# Reading a minibinder interface on a Medicago acyltransferase

The target is an acyl-CoA N-acyltransferase (NAT) superfamily protein from Medicago truncatula, or possibly one domain of it. The binder is an 87-residue minibinder.

Target sequence: MANIVGSGSPMIVWNEGTKRFETEDKKAYLEYVLRDNGKVLDLVHTFVPPSKRGLGLASHLTLAAFNHATSHSLSVIPTCSYISETFLPKNPSWNSVVYKESGQSHI

Starting binder: NKRKIRIDAQDDDGLNYLIDKMEKYAKSKSPELREVAKEFLALIEENGPEAEQEKLSKLMDKMYKVFKKNGVKMSKSFLKLYNLVKQ

Structure prediction before any mutation:
Amino acid sequence: MANIVGSGSPMIVWNEGTKRFETEDKKAYLEYVLRDNGKVLDLVHTFVPPSKRGLGLASHLTLAAFNHATSHSLSVIPTCSYISETFLPKNPSWNSVVYKESGQSHI
Amino acid sequence: NKRKIRIDAQDDDGLNYLIDKMEKYAKSKSPELREVAKEFLALIEENGPEAEQEKLSKLMDKMYKVFKKNGVKMSKSFLKLYNLVKQ
């Protein structure tokens, strides 16, 4: 079924070439680095321009990255402080995807 | 030569903090604070997290003077960026 989305649901695109999850216009994004031979998604920088603030884009970008990690059996490192200090405390179920050092991984 | 500086430098939430502060100052009763805040926000809107060093340096000099004149405490994030653009 075609998903017709109004202005309240941003489309987030995975751009493997730039290592970003981004809005279609590429102006807001979450930048990542792959680690551990591509098994770990290190989420390092979030940028939302002033004109796009107040729309929950940092949360949507983060959700897209966590959904991507889940779909590809990746763990996440929440290096970006928005994710570690705001997103995860507000969405604690996503802690199950967060990378654990050896001997404590829970995927 | 139009050298670019990444405004989010070594502090990954420093740029987001500065944007939040400037959005607050854009609603200030001080016309000078409103002006420099709006200039900063417009620069970020046009260029994203990267800006030409000379353009950013000139704006931050203006911001520094306005902050001092208006008794605004300068954050660590602001001072880090200010020092970065002066290198």

The site spans a patch of strands that includes target Y29, H45, T46 and F47, the stretch from V48 to R53, and a region around S81 and Y82. The binder meets it mainly with its first two helices and nearby loops.

Every structure and binding outcome here is computed, and none is measured. Each mutant is compared with the parent, meaning the best design so far.

## N16Q

Does N16Q gain or lose predicted affinity relative to the parent? It loses affinity. Binder N16, in the first helix, hydrogen-bonds to target R53 and the backbone of T46. Glutamine carries the same amide one carbon farther out, which may spoil that geometry, although the mutant gives no reliable pose to inspect.

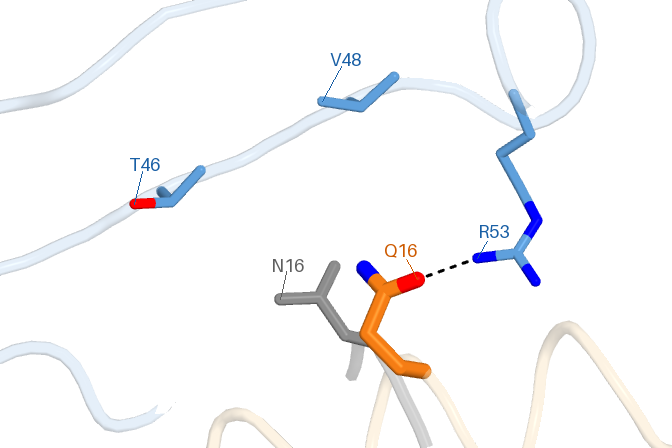
N16Q is shown near target T46, V48 and R53, with the old side chain gray, the new one orange and target residues blue. Here and below, any dashes link polar atoms that lie close in one sampled model; the discussion ignores those that don't recur across predictions.

## I19A

Would I19A be a stronger or weaker candidate in the model? Weaker, it seems. Binder I19, in the first helix, rests against target P50 and R53. The alanine mutant cannot be placed with confidence, but a lone methyl group plausibly leaves too little nonpolar surface to cover the proline ring.

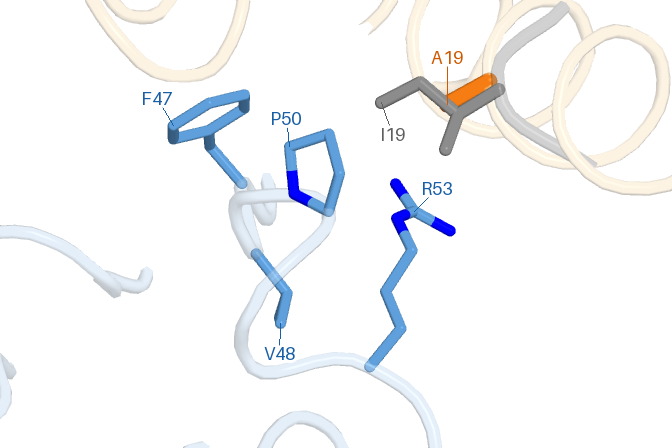
I19A is shown with target F47, V48, P50 and R53.

## L15Y

Is L15Y predicted to be favourable or unfavourable for binding? Neither; it looks neutral. This first-helix position trades contact with target F47 for a hydrogen bond to the backbone of target V48. Elsewhere, binder R6 and D8 pick up contacts around target H45, while R6 loses its salt bridge to target E31. The gains and losses may cancel, and the parent keeps leucine.

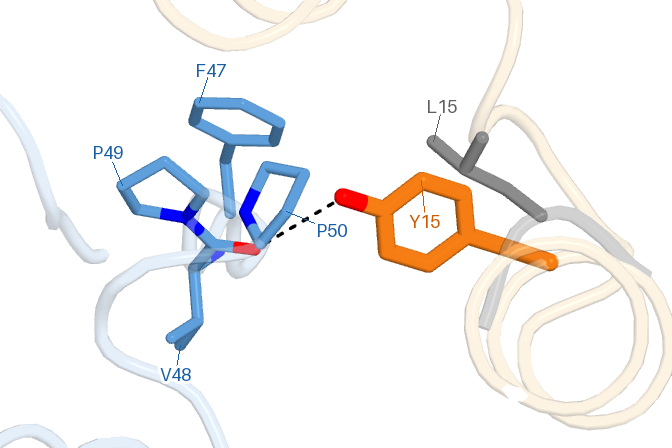
L15Y is shown near target F47, V48, P49 and P50, with the old binder laid onto the new pose.

## L15T+E45Y

Does L15T+E45Y retain less predicted affinity than the parent? Yes, far less. In the parent, L15 touches target F47, and E45, in the second helix, hydrogen-bonds to both the side chain and backbone of target S51. Threonine offers less nonpolar surface and tyrosine lacks the carboxylate. With both changed and no dependable pose, we cannot apportion the loss.

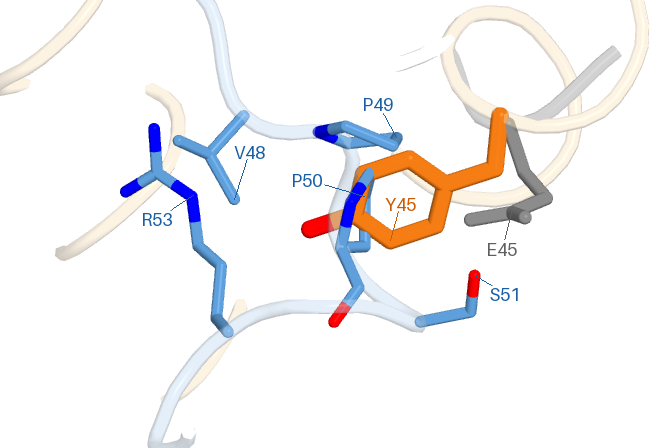
E45Y is shown near target P50, S51 and R53, with the mutant laid onto the parent's pose.

## G48D+P49A

What is the expected binding outcome of G48D+P49A? Probably much diminished binding. Both positions lie in a binder loop, where G48 grazes target F47 and P49 leans on it. The mutant's placement is uncertain. Replacing glycine and proline together could reshape the loop, and aspartate brings charge near an aromatic ring, but this pair separates neither effect.

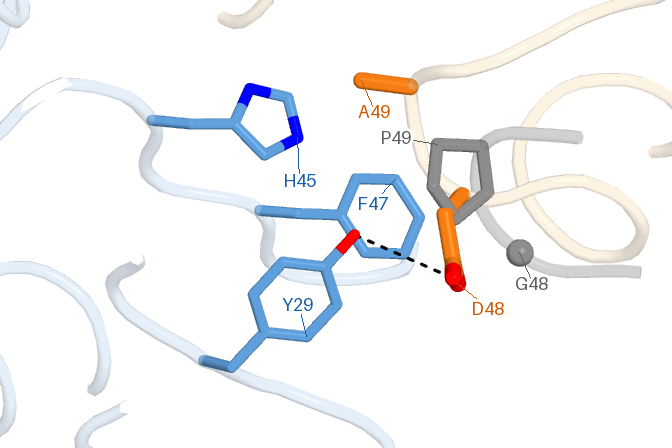
G48D+P49A is shown with target Y29, H45 and F47.

## E23M+P49A

Is predicted binding lost with E23M+P49A? No, it's gained, and by a large margin. Binder E23, in the first helix, only brushes target P50 and R53, whereas methionine settles against R53, perhaps using the nonpolar part of the arginine side chain. Binder A49 keeps the contact with target F47.

Neither mutation is tested alone, so the credit belongs to the pair, and both pass into the new parent. Since alanine is acceptable here, G48D becomes the likelier culprit in the previous mutant.

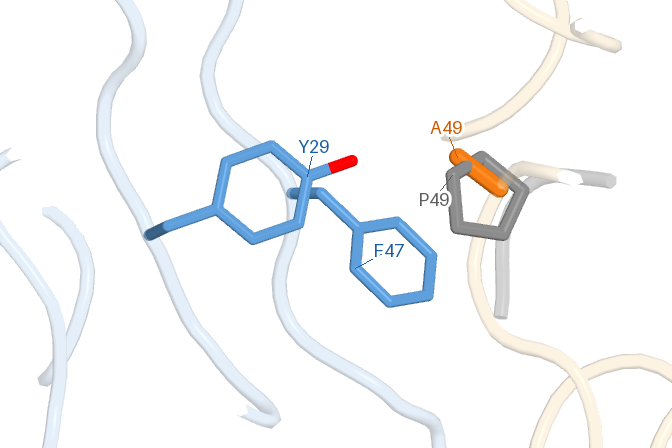
P49A is shown with target Y29 and F47.

## I19V+A49V

Does I19V+A49V gain or lose affinity in the prediction? It loses affinity. Binder V19 still meets target P50 and R53, and V49 still meets target F47. The partners are unchanged, so the contacts do not explain the decline.

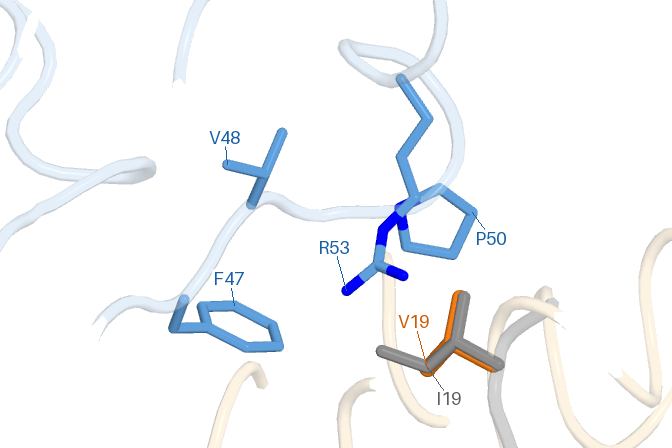
I19V is shown with target F47, V48, P50 and R53.

## I19V

Would I19V alone make a stronger or weaker predicted binder? Neither; it seems equivalent. Valine preserves the contacts with target P50 and R53, so a branched nonpolar side chain appears sufficient where alanine is not. This also points to A49V as the source of the preceding loss, at least alongside V19. The parent keeps isoleucine.

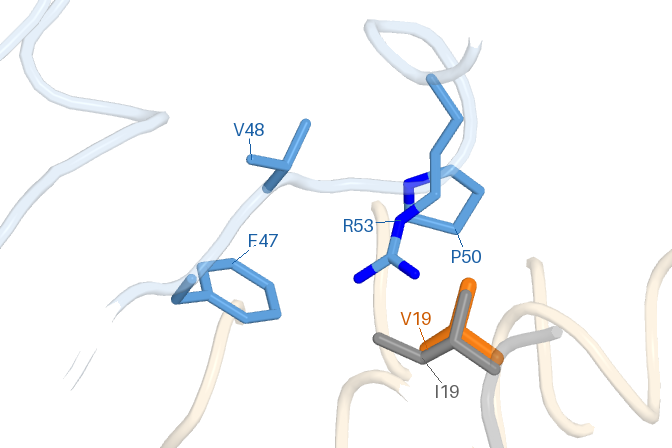
I19V is shown beside target F47, V48, P50 and R53.

## E45V

Is E45V favourable or unfavourable for modelled binding? Strongly unfavourable. Valine still touches target P50, but the glutamate's hydrogen bonds to the side chain and backbone of target S51 disappear. Binder N16 gains a bond to the backbone of target V48, which apparently does not compensate.

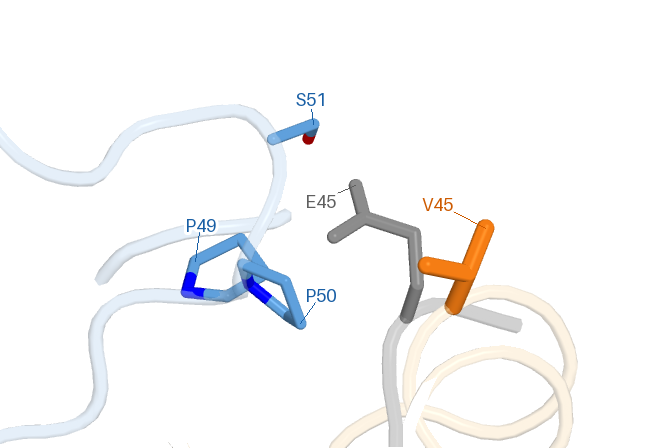
E45V is shown with target P49, P50 and S51.

## E45D

Does E45D retain less computed affinity than the parent? No, it retains about the same. Aspartate is shorter, yet it keeps the hydrogen bonds to target S51 and the contact with P50. Target S51 sits at the start of a helix, where exposed backbone NH groups generally welcome a carboxylate. That chemistry seems to matter more than length. Glutamate stays in the parent.

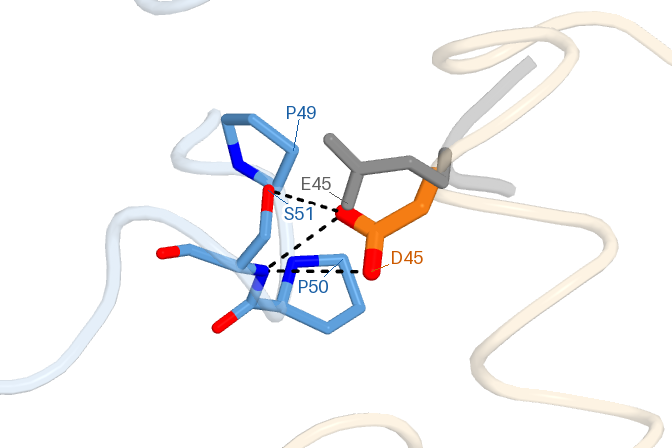
E45D is shown with target P49, P50 and S51.

## A49Y

What should we expect of binding with A49Y? Probably a steep decline. Binder A49 touches only target F47, while tyrosine spreads across target Y29, H45, T46 and F47 and adds hydrogen bonds to Y29 and the T46 backbone. These extra contacts do not account for the result. Taken with A49V, it suggests that bulk in this loop carries a cost, perhaps through strain.

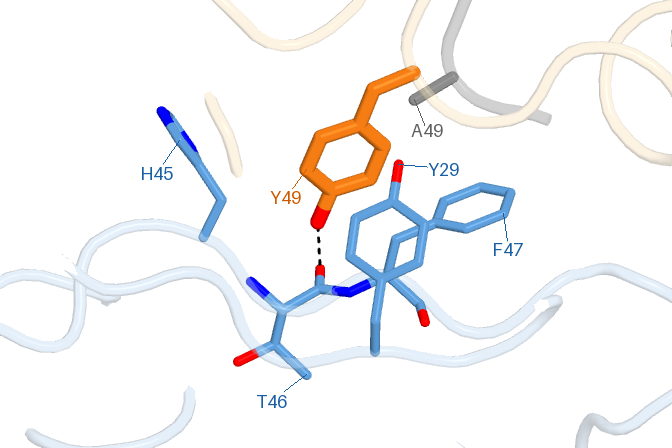
A49Y is shown with target Y29, H45, T46 and F47.

## E45L

Is binding lost with E45L, according to the model? Yes, it declines sharply. No trustworthy pose emerges, but leucine's side chain cannot form the hydrogen bonds that glutamate makes to target S51. Valine and leucine both fare badly where aspartate holds up, which strengthens the case for a carboxylate.

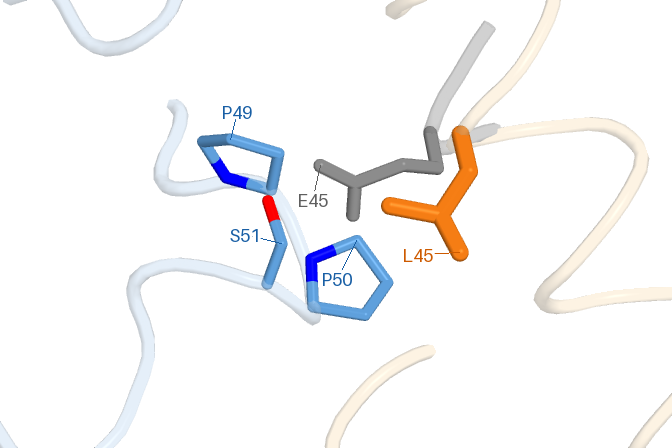
E45L is shown with target P49, P50 and S51.

## N16F

Does N16F gain or lose predicted affinity? It gains affinity. The binder gives up asparagine's side-chain hydrogen bonds to target T46 and R53 but keeps a backbone bond to R53. The phenyl ring nestles among target T46, V48, R53, A58 and Y82.

We can infer a largely nonpolar pocket that asparagine fills poorly. Glutamine is also larger than asparagine but remains polar, so size alone does not seem to be enough. F16 joins the parent.

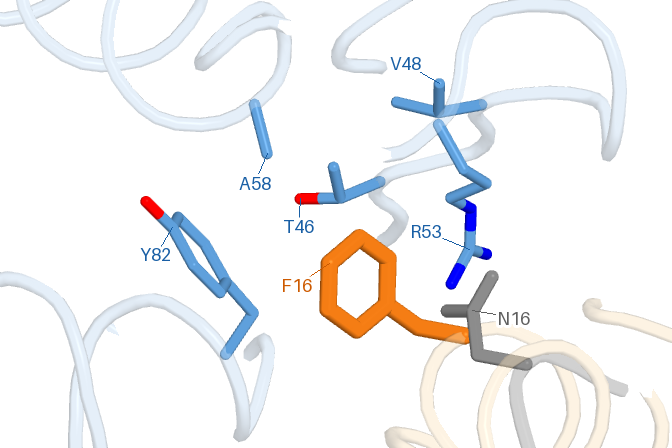
N16F is shown with target T46, V48, R53, A58 and Y82.

## D20Q

Would D20Q be a stronger or weaker candidate, as computed? Much weaker, it seems. Binder D20, in the first helix, forms a salt bridge with target R53, which neutral glutamine hardly reaches. Binder F16 also loses contact with target V48. The negative charge may both attract the arginine and help seat this helix.

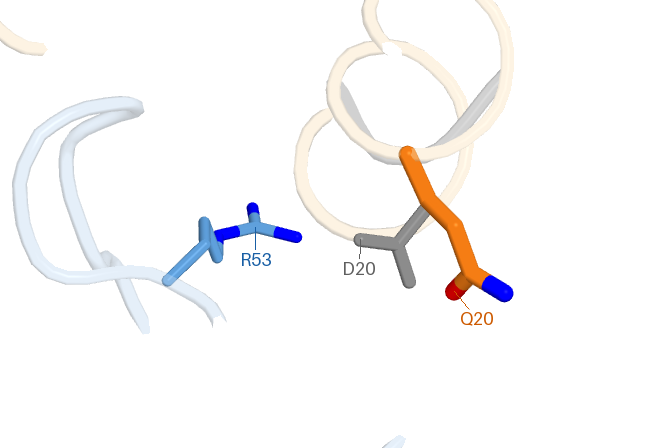
D20Q is shown with target R53.

## F16D

Is F16D predicted to be favourable or unfavourable? Very unfavourable. Aspartate forms a salt bridge with target R53 but abandons the ring's contacts with target T46, V48, A58 and Y82. A charge that suits binder position 20 does poorly one turn away, probably because it leaves the pocket unfilled.

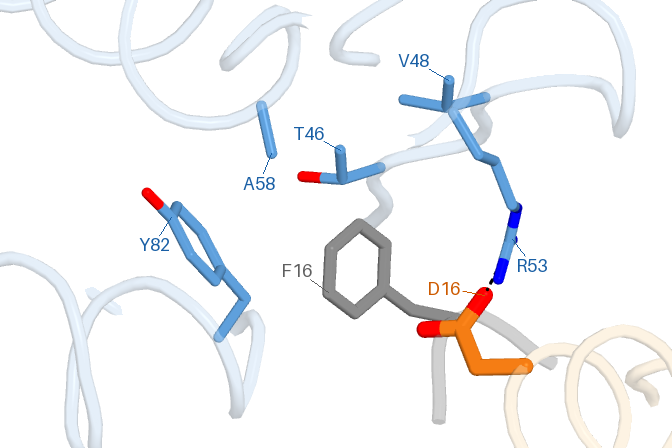
F16D is shown with target T46, V48, R53, A58 and Y82.

## D8N

Does D8N retain less predicted affinity than the parent? No, it holds more. In a binder loop, D8 hydrogen-bonds to target Y29 and, through its backbone, to H45. Asparagine keeps the H45 bond and exchanges Y29 for the backbone of target T46. Its amide can donate a hydrogen bond, which a charged aspartate side chain cannot, and this may suit the target's strand.

Binder D11 and D12 also gain bonds to target S81 and H45 respectively, while F16 and I19 each give up a contact with target R53, so the benefit may be distributed. N8 is carried forward.

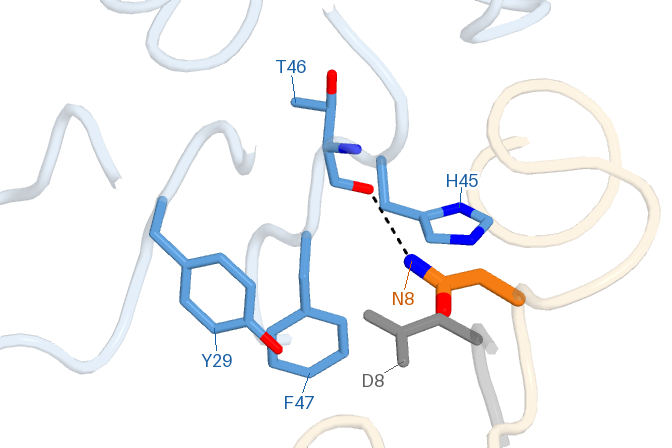
D8N is shown with target Y29, H45, T46 and F47.

## D13E+D20F

What binding outcome is expected for D13E+D20F? Probably greatly diminished binding. At first-helix position 13, glutamate keeps the bonds to target S81 and T86 and no longer sits close to the like-charged E85, but loses contact with Y82. Binder F20 gives up the salt bridge and only skims target R53. Binder N8 also loses its bond to target H45. The D20Q result makes the missing salt bridge a reasonable suspect, though neither mutation is isolated.

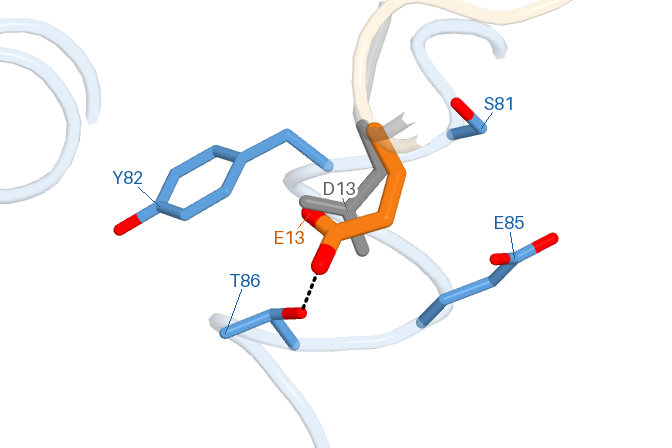
D13E is shown with target S81, Y82, E85 and T86.

## N8T

Is predicted binding lost with N8T? Yes, it falls a long way. Threonine touches target H45 but loses the hydrogen bonds to H45 and the T46 backbone. Binder D11 also lets go of target S81, and contacts gained along the first helix apparently fall short. Threonine is polar too, but its short, branched shape may not reproduce the bonding geometry of asparagine or aspartate.

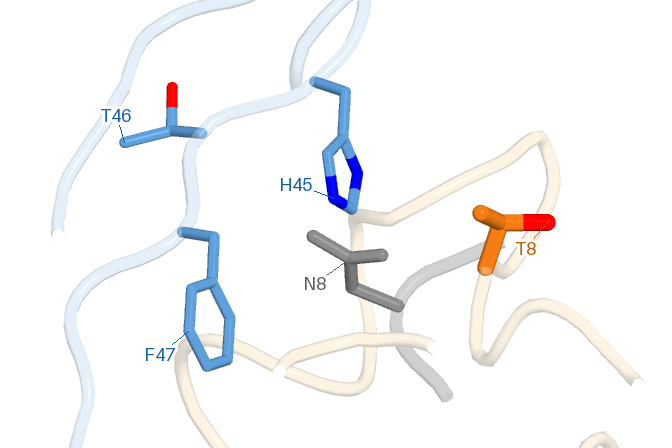
N8T is shown with target H45, T46 and F47.

## D12F

Does D12F gain or lose affinity in the model? It loses a great deal. Binder D12, early in the first helix, hydrogen-bonds to target H45, the T46 backbone and, through its own backbone, S81. Phenylalanine lies against target T46, C80 and Y82 but keeps none of those bonds, and binder D11 and D13 lose bonds to S81 as well. The ring seems to disrupt a polar network that nonpolar contact cannot replace.

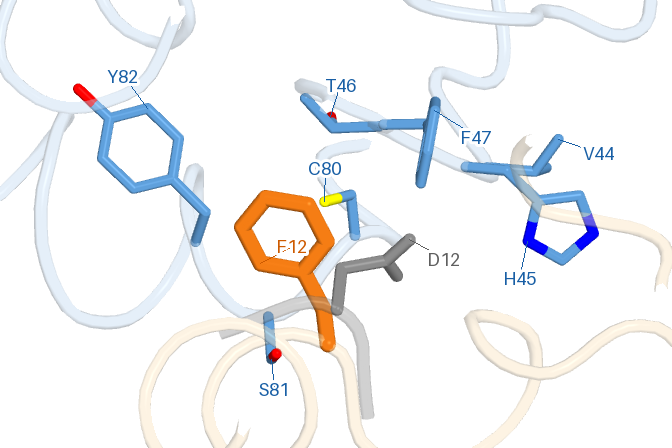
D12F is shown with target H45, T46, C80, S81 and Y82.

## What the target wants from a binder

The best design overall carries D8N+N16F+E23M+P49A. It has a confidently modelled interface and is predicted to bind far better than the starting binder.

Final binder: NKRKIRINAQDDDGLFYLIDKMMKYAKSKSPELREVAKEFLALIEENGAEAEQEKLSKLMDKMYKVFKKNGVKMSKSFLKLYNLVKQ

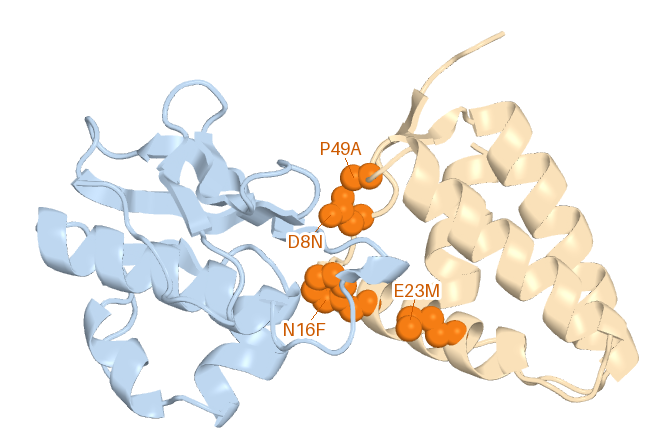
The whole final complex is shown with the target pale blue, the binder pale orange and the side chains that differ from the start as orange spheres.

The predictions favor a nonpolar centre. Phenylalanine at binder position 16 fills the pocket between target V48, A58 and Y82, and isoleucine or valine at 19 covers target P50. Binder L15, L41 and I44 add contact around target F47 and P50, although 15 tolerates tyrosine and the other two are untested. Binder M23 against target R53 and A49 against target F47 are favored as a pair.

Around that centre, the predictions favor specific polar partners: binder N8 and D12 at target H45 and T46, D20 for the salt bridge to target R53, and glutamate or aspartate at 45 for target S51.

They disfavor nonpolar replacements at binder positions 12 and 45, threonine at 8, glutamine or aspartate at 16, alanine at 19, loss of the charge at 20 and bulky side chains at 49. Added contact appears to help only where its chemistry matches that part of the target.